# Mutational analysis of a minibinder against CheW

The target was the chemotaxis protein CheW from Gammaproteobacteria.

Target sequence: MNAVAPPDPFTLLQDLARTFTKAASRLPAQAEYSPVATMVAFQLAGCDALVDLECLSEILPVRHLTRLPQVQPWMRGIANVRGKLLPVVDGAEFLGQGLTSPSKHQRILVMVSDDFSAGVIVDRVDGLRHFAHDMFRERQELQAGPFHRFVAGGLIDANQRILPLFDPALLFQDPTFRDASLRRPAAQTN

Starting binder sequence: PTEKEKIIDYLEKQKPFFKKVMIGEAIINSLIEIIKEYFKKNPNPSPEKLEELKKLIKEILRKMQN

Predicted structure:
Amino acid sequence: MNAVAPPDPFTLLQDLARTFTKAASRLPAQAEYSPVATMVAFQLAGCDALVDLECLSEILPVRHLTRLPQVQPWMRGIANVRGKLLPVVDGAEFLGQGLTSPSKHQRILVMVSDDFSAGVIVDRVDGLRHFAHDMFRERQELQAGPFHRFVAGGLIDANQRILPLFDPALLFQDPTFRDASLRRPAAQTN
Amino acid sequence: PTEKEKIIDYLEKQKPFFKKVMIGEAIINSLIEIIKEYFKKNPNPSPEKLEELKKLIKEILRKMQN
Repeated sequence: MNAVAPPDPFTLLQDLARTFTKAASRLPAQAEYSPVATMVAFQLAGCDALVDLECLSEILPVRHLTRLPQVQPWMRGIANVRGKLLPVVDGAEFLGQGLTSPSKHQRILVMVSDDFSAGVIVDRVDGLRHFAHDMFRERQELQAGPFHRFVAGGLIDANQRILPLFDPALLFQDPTFRDASLRRPAAQTN
Repeated sequence: PTEKEKIIDYLEKQKPFFKKVMIGEAIINSLIEIIKEYFKKNPNPSPEKLEELKKLIKEILRKMQN
């Protein structure tokens, strides 16, 4: 049950200010060159997807997050990762869905695009997959899924499935994602 | 202006500098709510507590920008 008494404001500020030691897996550095693209396979909102390994800085287990008041339900909290405060969002909740896997399988994908970063909780991470450049498929060849607006294209696998390629830049440009405040629209009539 | 109002005004003025921090404005709005709740429970904090509070806020803002 998530109905927890609000934390003491001073304690919450202290938690936000603290530097934590992280037990996070470090993503391997890319080779100096690669004739193939390396993707991270994951599941979100019941759908298999890929994301470019170069768009991730870390993959973390979902553990203690500092909750914030007056934010959207999908804004799960703040993590301190190597001294940097990182917003962490529930990817399925953001899409109007729910996470479908047990919490032990859930992971935070720390996505990076330009100078922006944010953690996105996904149902599970299935590992690394490598694709030759000619396996790319256009967005029009994909079935529309729950996160289709954040998909730039896809990659065809050995079974002739086209897996959607999640693009963190499209997520980070989304106005709803950029504003997690629980703001009440002025003059909203029921 | 009160010390509460000064801290809230400071946080409001920080928002433009946090446009490059993902979800930065929402985090600052949350800090403002935390400050409001603190002063509701502690209307006249000692000068030592007030300084400690200000230091925590500045440290949080620095860590958001790293």

All structures were computed, and every verdict on binding is a prediction from the modeled interface, not a measurement.

## Helices 2 and 3 and the loop before helix 2

In round 1, A26L in binder helix 2 ranked worse than the starting design, which remained the incumbent. The alanine had rested against target A180 and S181, whereas the leucine variant could not be placed on the target with confidence. A methyl group may be about all this spot accommodates.

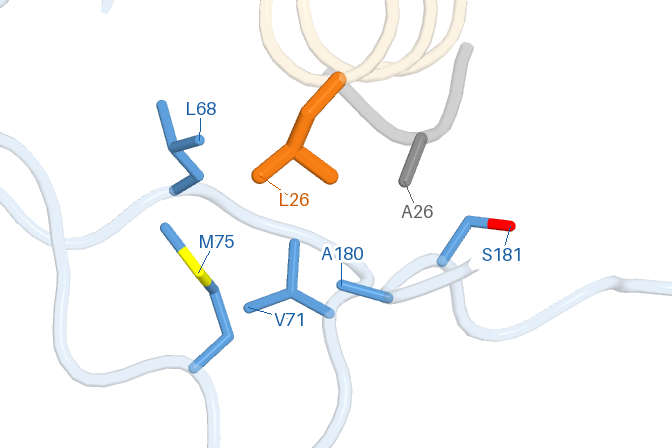
A26L near target A180 and S181, with the old side chain in gray, the new one in orange and target residues in blue. The close-ups each come from a single predicted structure, whose polar contacts are dashed; the text follows the consensus of the predictions, so the two can differ.

Round 2 introduced K63E in helix 3, and predicted affinity fell. Binder K63 had lain against target L85, shared a backbone hydrogen bond with it and also hydrogen-bonded to the backbone of target A17. The mutant had no reliable pose. Glutamate is shorter and cannot donate a side-chain hydrogen bond to a backbone carbonyl, which could explain the loss.

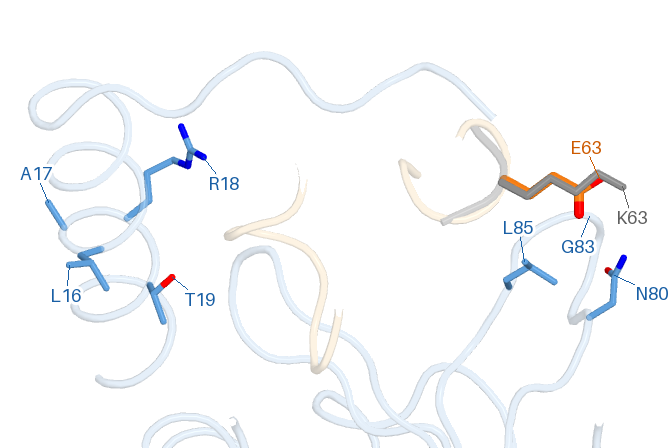
K63E with target A17, N80 and L85.

The round 3 pair, I23G/E33R, was predicted to bind more weakly and was dropped. Binder I23, in the loop before helix 2, had contacted target M75 and P87, and binder E33 had contacted target Q70. The mutant's placement was uncertain. Glycine removes a hydrophobic side chain and loosens the backbone, but the charge reversal at position 33 could also have contributed.

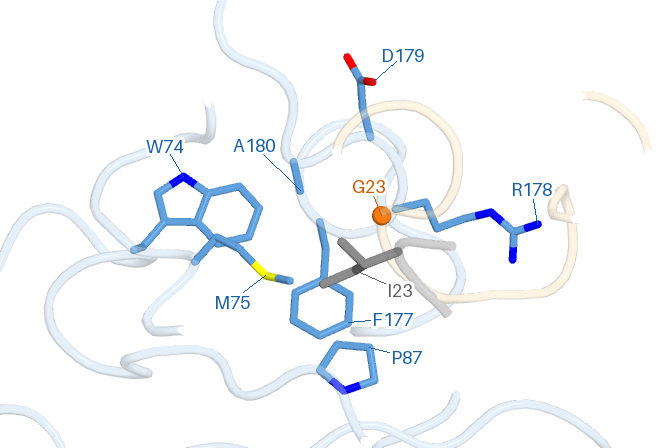
I23G with target W74, M75 and P87.

A26R/L31I, both in helix 2, ranked worse in round 4 and gave no dependable model of the complex. Binder L31 had only grazed target L13 and L16, while arginine replaced the alanine beside target A180 and S181. As in round 1, crowding at position 26 was plausible, although L31I was not tested separately.

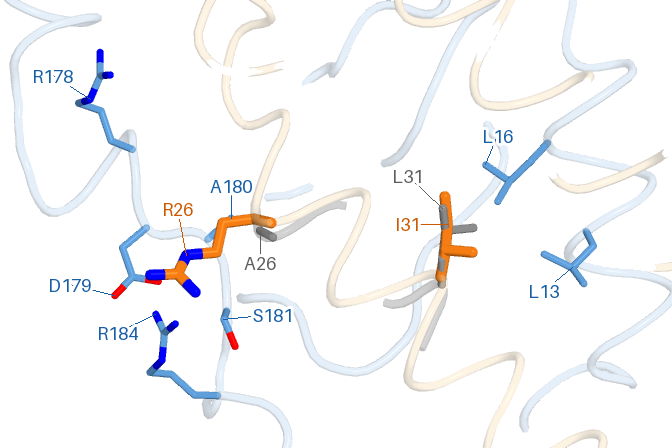
A26R/L31I with target L13, L16, A180 and S181.

In round 5, E33S/L56W lowered predicted affinity, leaving the starting design in place. Binder E33 had met target Q70, and L56 in helix 3 had sat against target F10 and Q14. The mutant's binding mode was unresolved. Tryptophan may have been too bulky, or serine too short to maintain its contact.

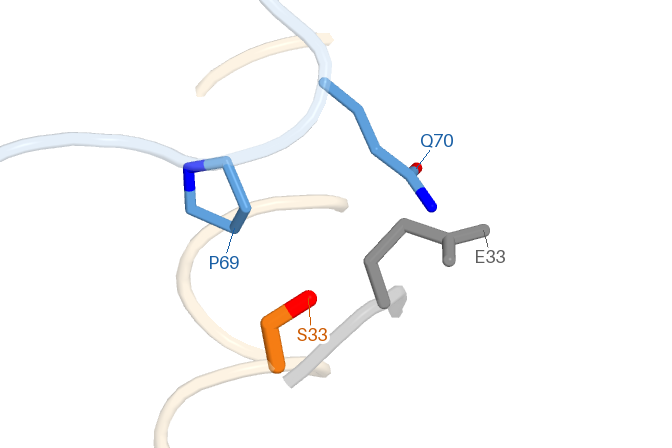
E33S with target P69 and Q70.

## The C-terminal tail and loop position 23

Round 6 tested N66S at the binder's C terminus, which ranked about the same and was not retained. The asparagine had lain against target K84 and made a backbone hydrogen bond to it; serine merely brushed target G83 and K84. These terminal contacts apparently contributed little.

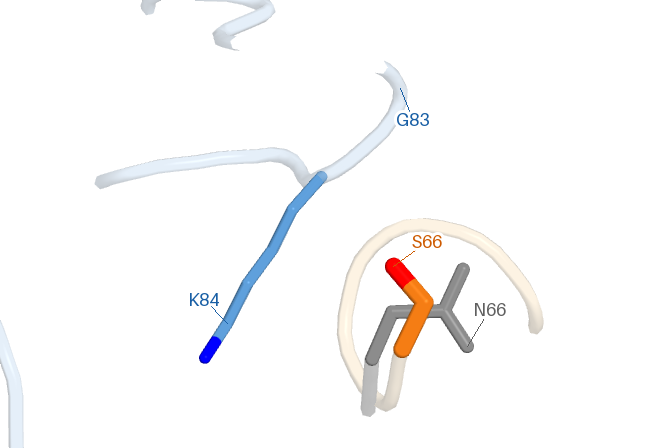
N66S with target G83 and K84.

With I23F in round 7, predicted affinity rose sharply, and this variant became the incumbent. Isoleucine had reached target M75 and P87. Phenylalanine kept both and added target W74, V89, F177 and A180, suggesting that its broad ring filled a hydrophobic pocket that isoleucine had only partly occupied. The gain came despite lost contacts between binder M22 and target A118 and between binder I27 and target L68.

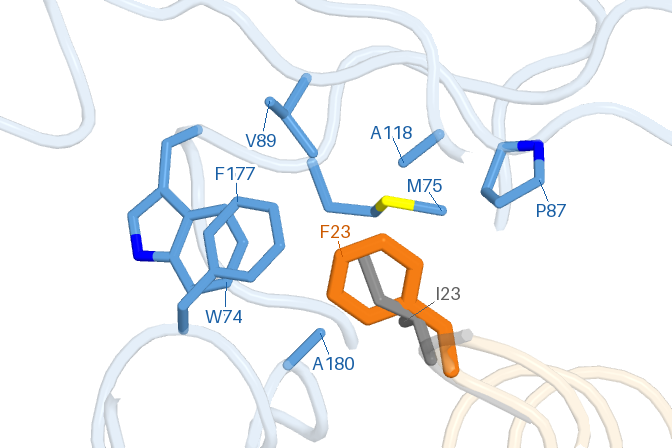
I23F with target W74, M75, P87, V89, F177 and A180.

## The face toward the target's N-terminal region

K41Y/L56F, in round 8, was predicted to bind more weakly than the incumbent and was discarded. Binder K41 in helix 2 had been at the fringe of target P9, while L56 had nestled against target F10, L13 and Q14. Neither new ring held a consistent target contact, and binder I27 lost target I78. Together with round 5, this suggested that position 56 suits leucine better than an aromatic residue, though both tests included a second mutation.

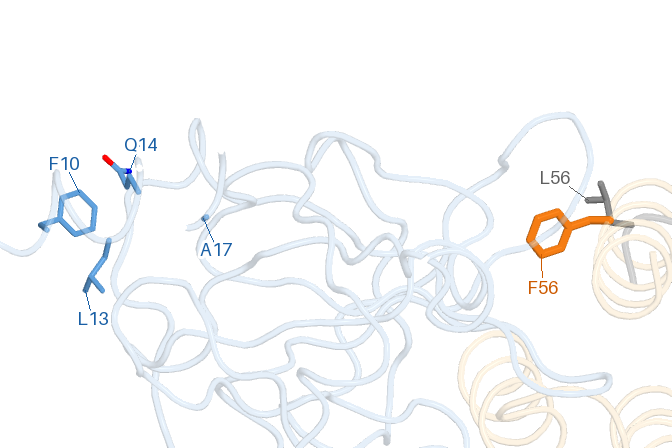
L56F with target F10, L13, Q14 and A17.

Round 9 combined E33Y/I60F, which ranked better and was carried forward. In helix 2, Y33 contacted target P69 and Q70, as the glutamate had in the incumbent. In helix 3, F60 kept target L13 and L16 but exchanged A17 for L85. Binder M64 also regained contact with target L85, while binder N29 lost its hydrogen bond to target S181. Tyrosine can lie flat on proline and phenylalanine can span several leucines, so either ring could have supplied the gain.

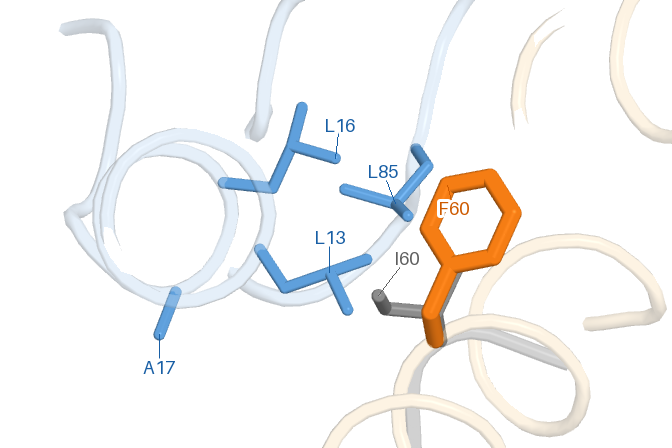
I60F with target L13, L16, A17 and L85.

## The interface rim and the end of helix 3

Predicted affinity was essentially unchanged by K19N/E37G in round 10, and the incumbent stood. Binder loop position 19 only skimmed target F116 with either side chain. In helix 2, E37 had contacted target P6, which glycine scarcely reached. Neither original side chain appeared essential.

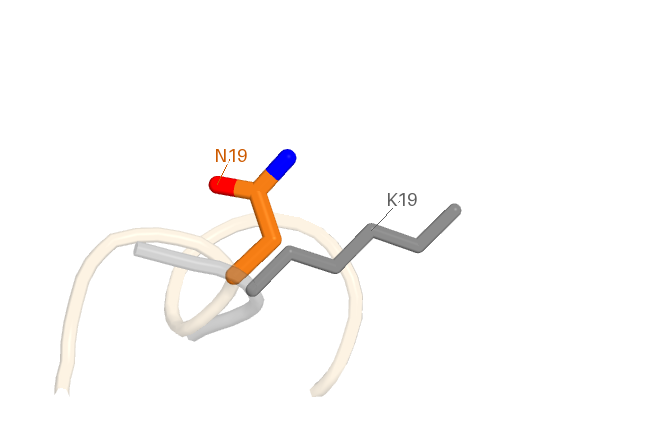
K19N, with no target residue close enough to be drawn.

M64N in helix 3 ranked worse in round 11 and was not kept. Methionine had leaned on target L85. Asparagine preserved that contact and added a hydrogen bond to the L85 backbone, and binder I27 also reached that residue. The contacts alone therefore did not explain the decline. Burying a polar amide against leucine may have cost more than the new bond returned, and asparagine also favors helices less than methionine does.

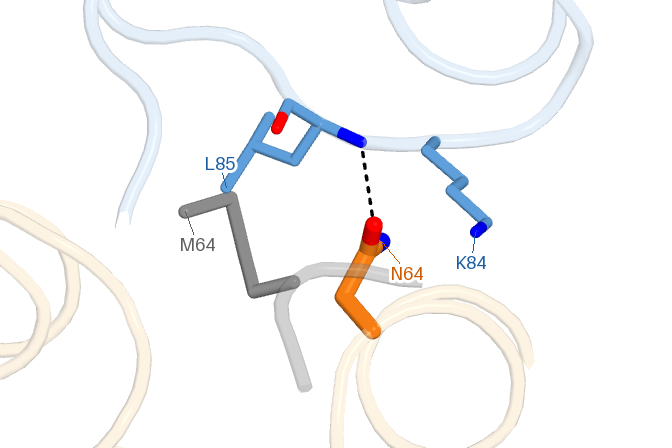
M64N with target K84 and L85.

In round 12, K20N/Q65K ranked level with the incumbent and was set aside. Binder K20 had formed a salt bridge with target D115 in the starting design, but by now it had only glancing contact with target D115 and F116, as did its replacement. Position 65, in the binder's tail, had no lasting contact as either residue.

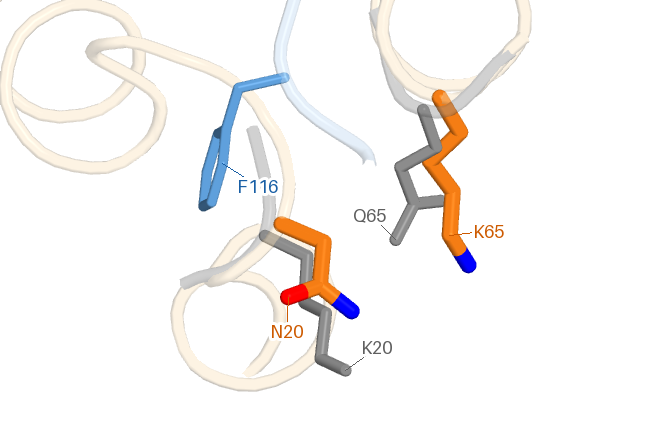
K20N/Q65K with target F116.

## The loop and helix 2, with helix 3 position 60

Round 13 made the single mutation F23V, and predicted affinity fell steeply, so F23 stayed. Valine retained target M75, P87 and A180 and picked up R178, but lost W74, V89 and F177. New contacts from binder M22 to target A118 and R178 did not compensate. As with isoleucine, a smaller branched side chain seemed unable to reach the whole pocket.

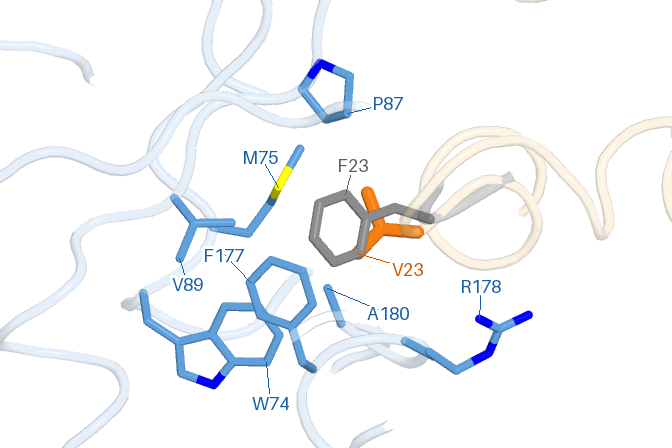
F23V with target W74, M75, P87, V89 and F177.

K20N/G24A was predicted to bind more tightly in round 14 and became the incumbent. Binder position 20 remained marginal to target D115 and F116, and position 24, at the start of helix 2, had no persistent target contact before or after. Elsewhere, binder I34 traded target P69 for D8, and binder K63 gained target N80. Direct contacts at the mutated sites did not account for the improvement. Because K20N had been part of a neutral pair in round 12, stabilization of the helix by alanine was a reasonable inference, but G24A was never tested alone.

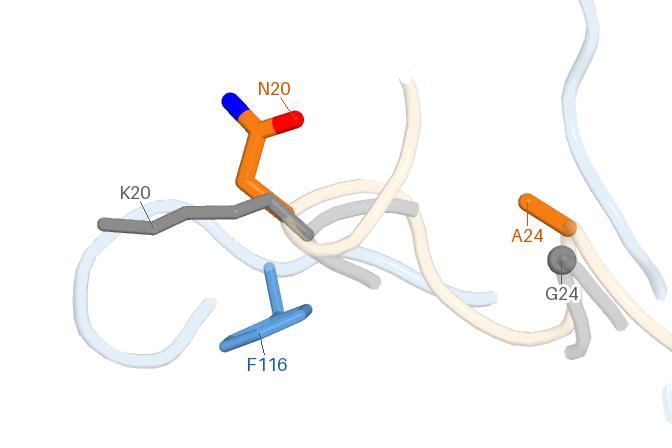
K20N/G24A with target F116.

In round 15, Y33E/F60I restored two starting residues and ranked far worse, so it was not adopted. Binder E33 kept target Q70 but lost P69, while I60 lost target L13 and L16 and only just reached L85. Binder L31 also lost target L13, and binder I34 gave up target D8 and P9 while regaining P69. This supported the value of the aromatic pair without separating the two contributions.

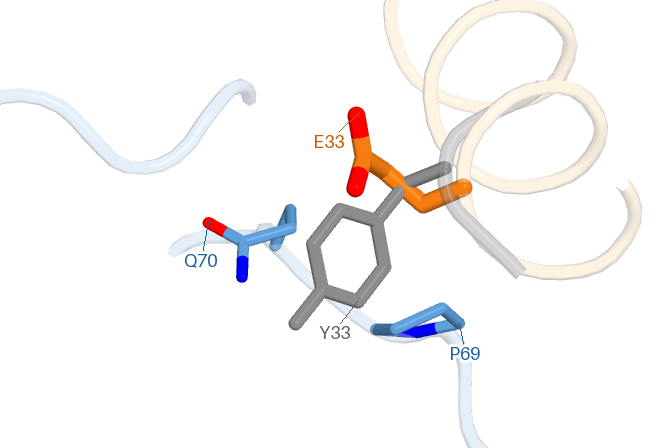
Y33E with target P69 and Q70.

## The resulting interface

The best design was the round 14 incumbent, carrying K20N/I23F/G24A/E33Y/I60F. It ranked far better than the starting design, and its interface was predicted with confidence.

Final binder sequence: PTEKEKIIDYLEKQKPFFKNVMFAEAIINSLIYIIKEYFKKNPNPSPEKLEELKKLIKEFLRKMQN

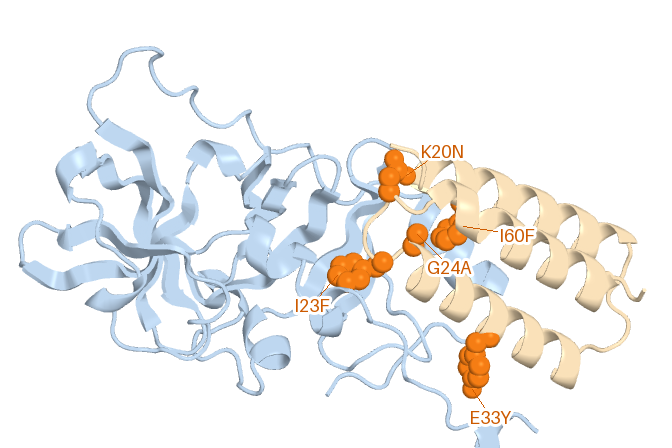
The final complex, with the target in pale blue, the binder in pale orange and side chains that differ from the start as orange spheres.

The predictions favored a largely hydrophobic interface. The clearest preference was for phenylalanine at binder position 23, in the pocket formed by target W74, M75, P87, V89, F177 and A180, with binder M22 alongside on target F116, F172 and F177. Binder Y33 against target P69 and Q70 and binder F60 against target L13, L16 and L85 were favored as a pair. Near target L85, the models preferred lysine to glutamate at binder position 63 and methionine to asparagine at 64. Binder I34, Y38, L53 and L56 covered the target's N-terminal region around P9 and F10, and binder S30 hydrogen-bonded to the backbone of target P69, although of these only position 56 was varied.

Added bulk was not favored everywhere. The predictions argued for keeping alanine at binder position 26 and, less firmly, for avoiding aromatic residues at 56, as well as against smaller side chains at 23. The helix-forming A24 was favored in combination with N20, while binder positions 19, 20, 37, 65 and 66 tolerated the substitutions tried.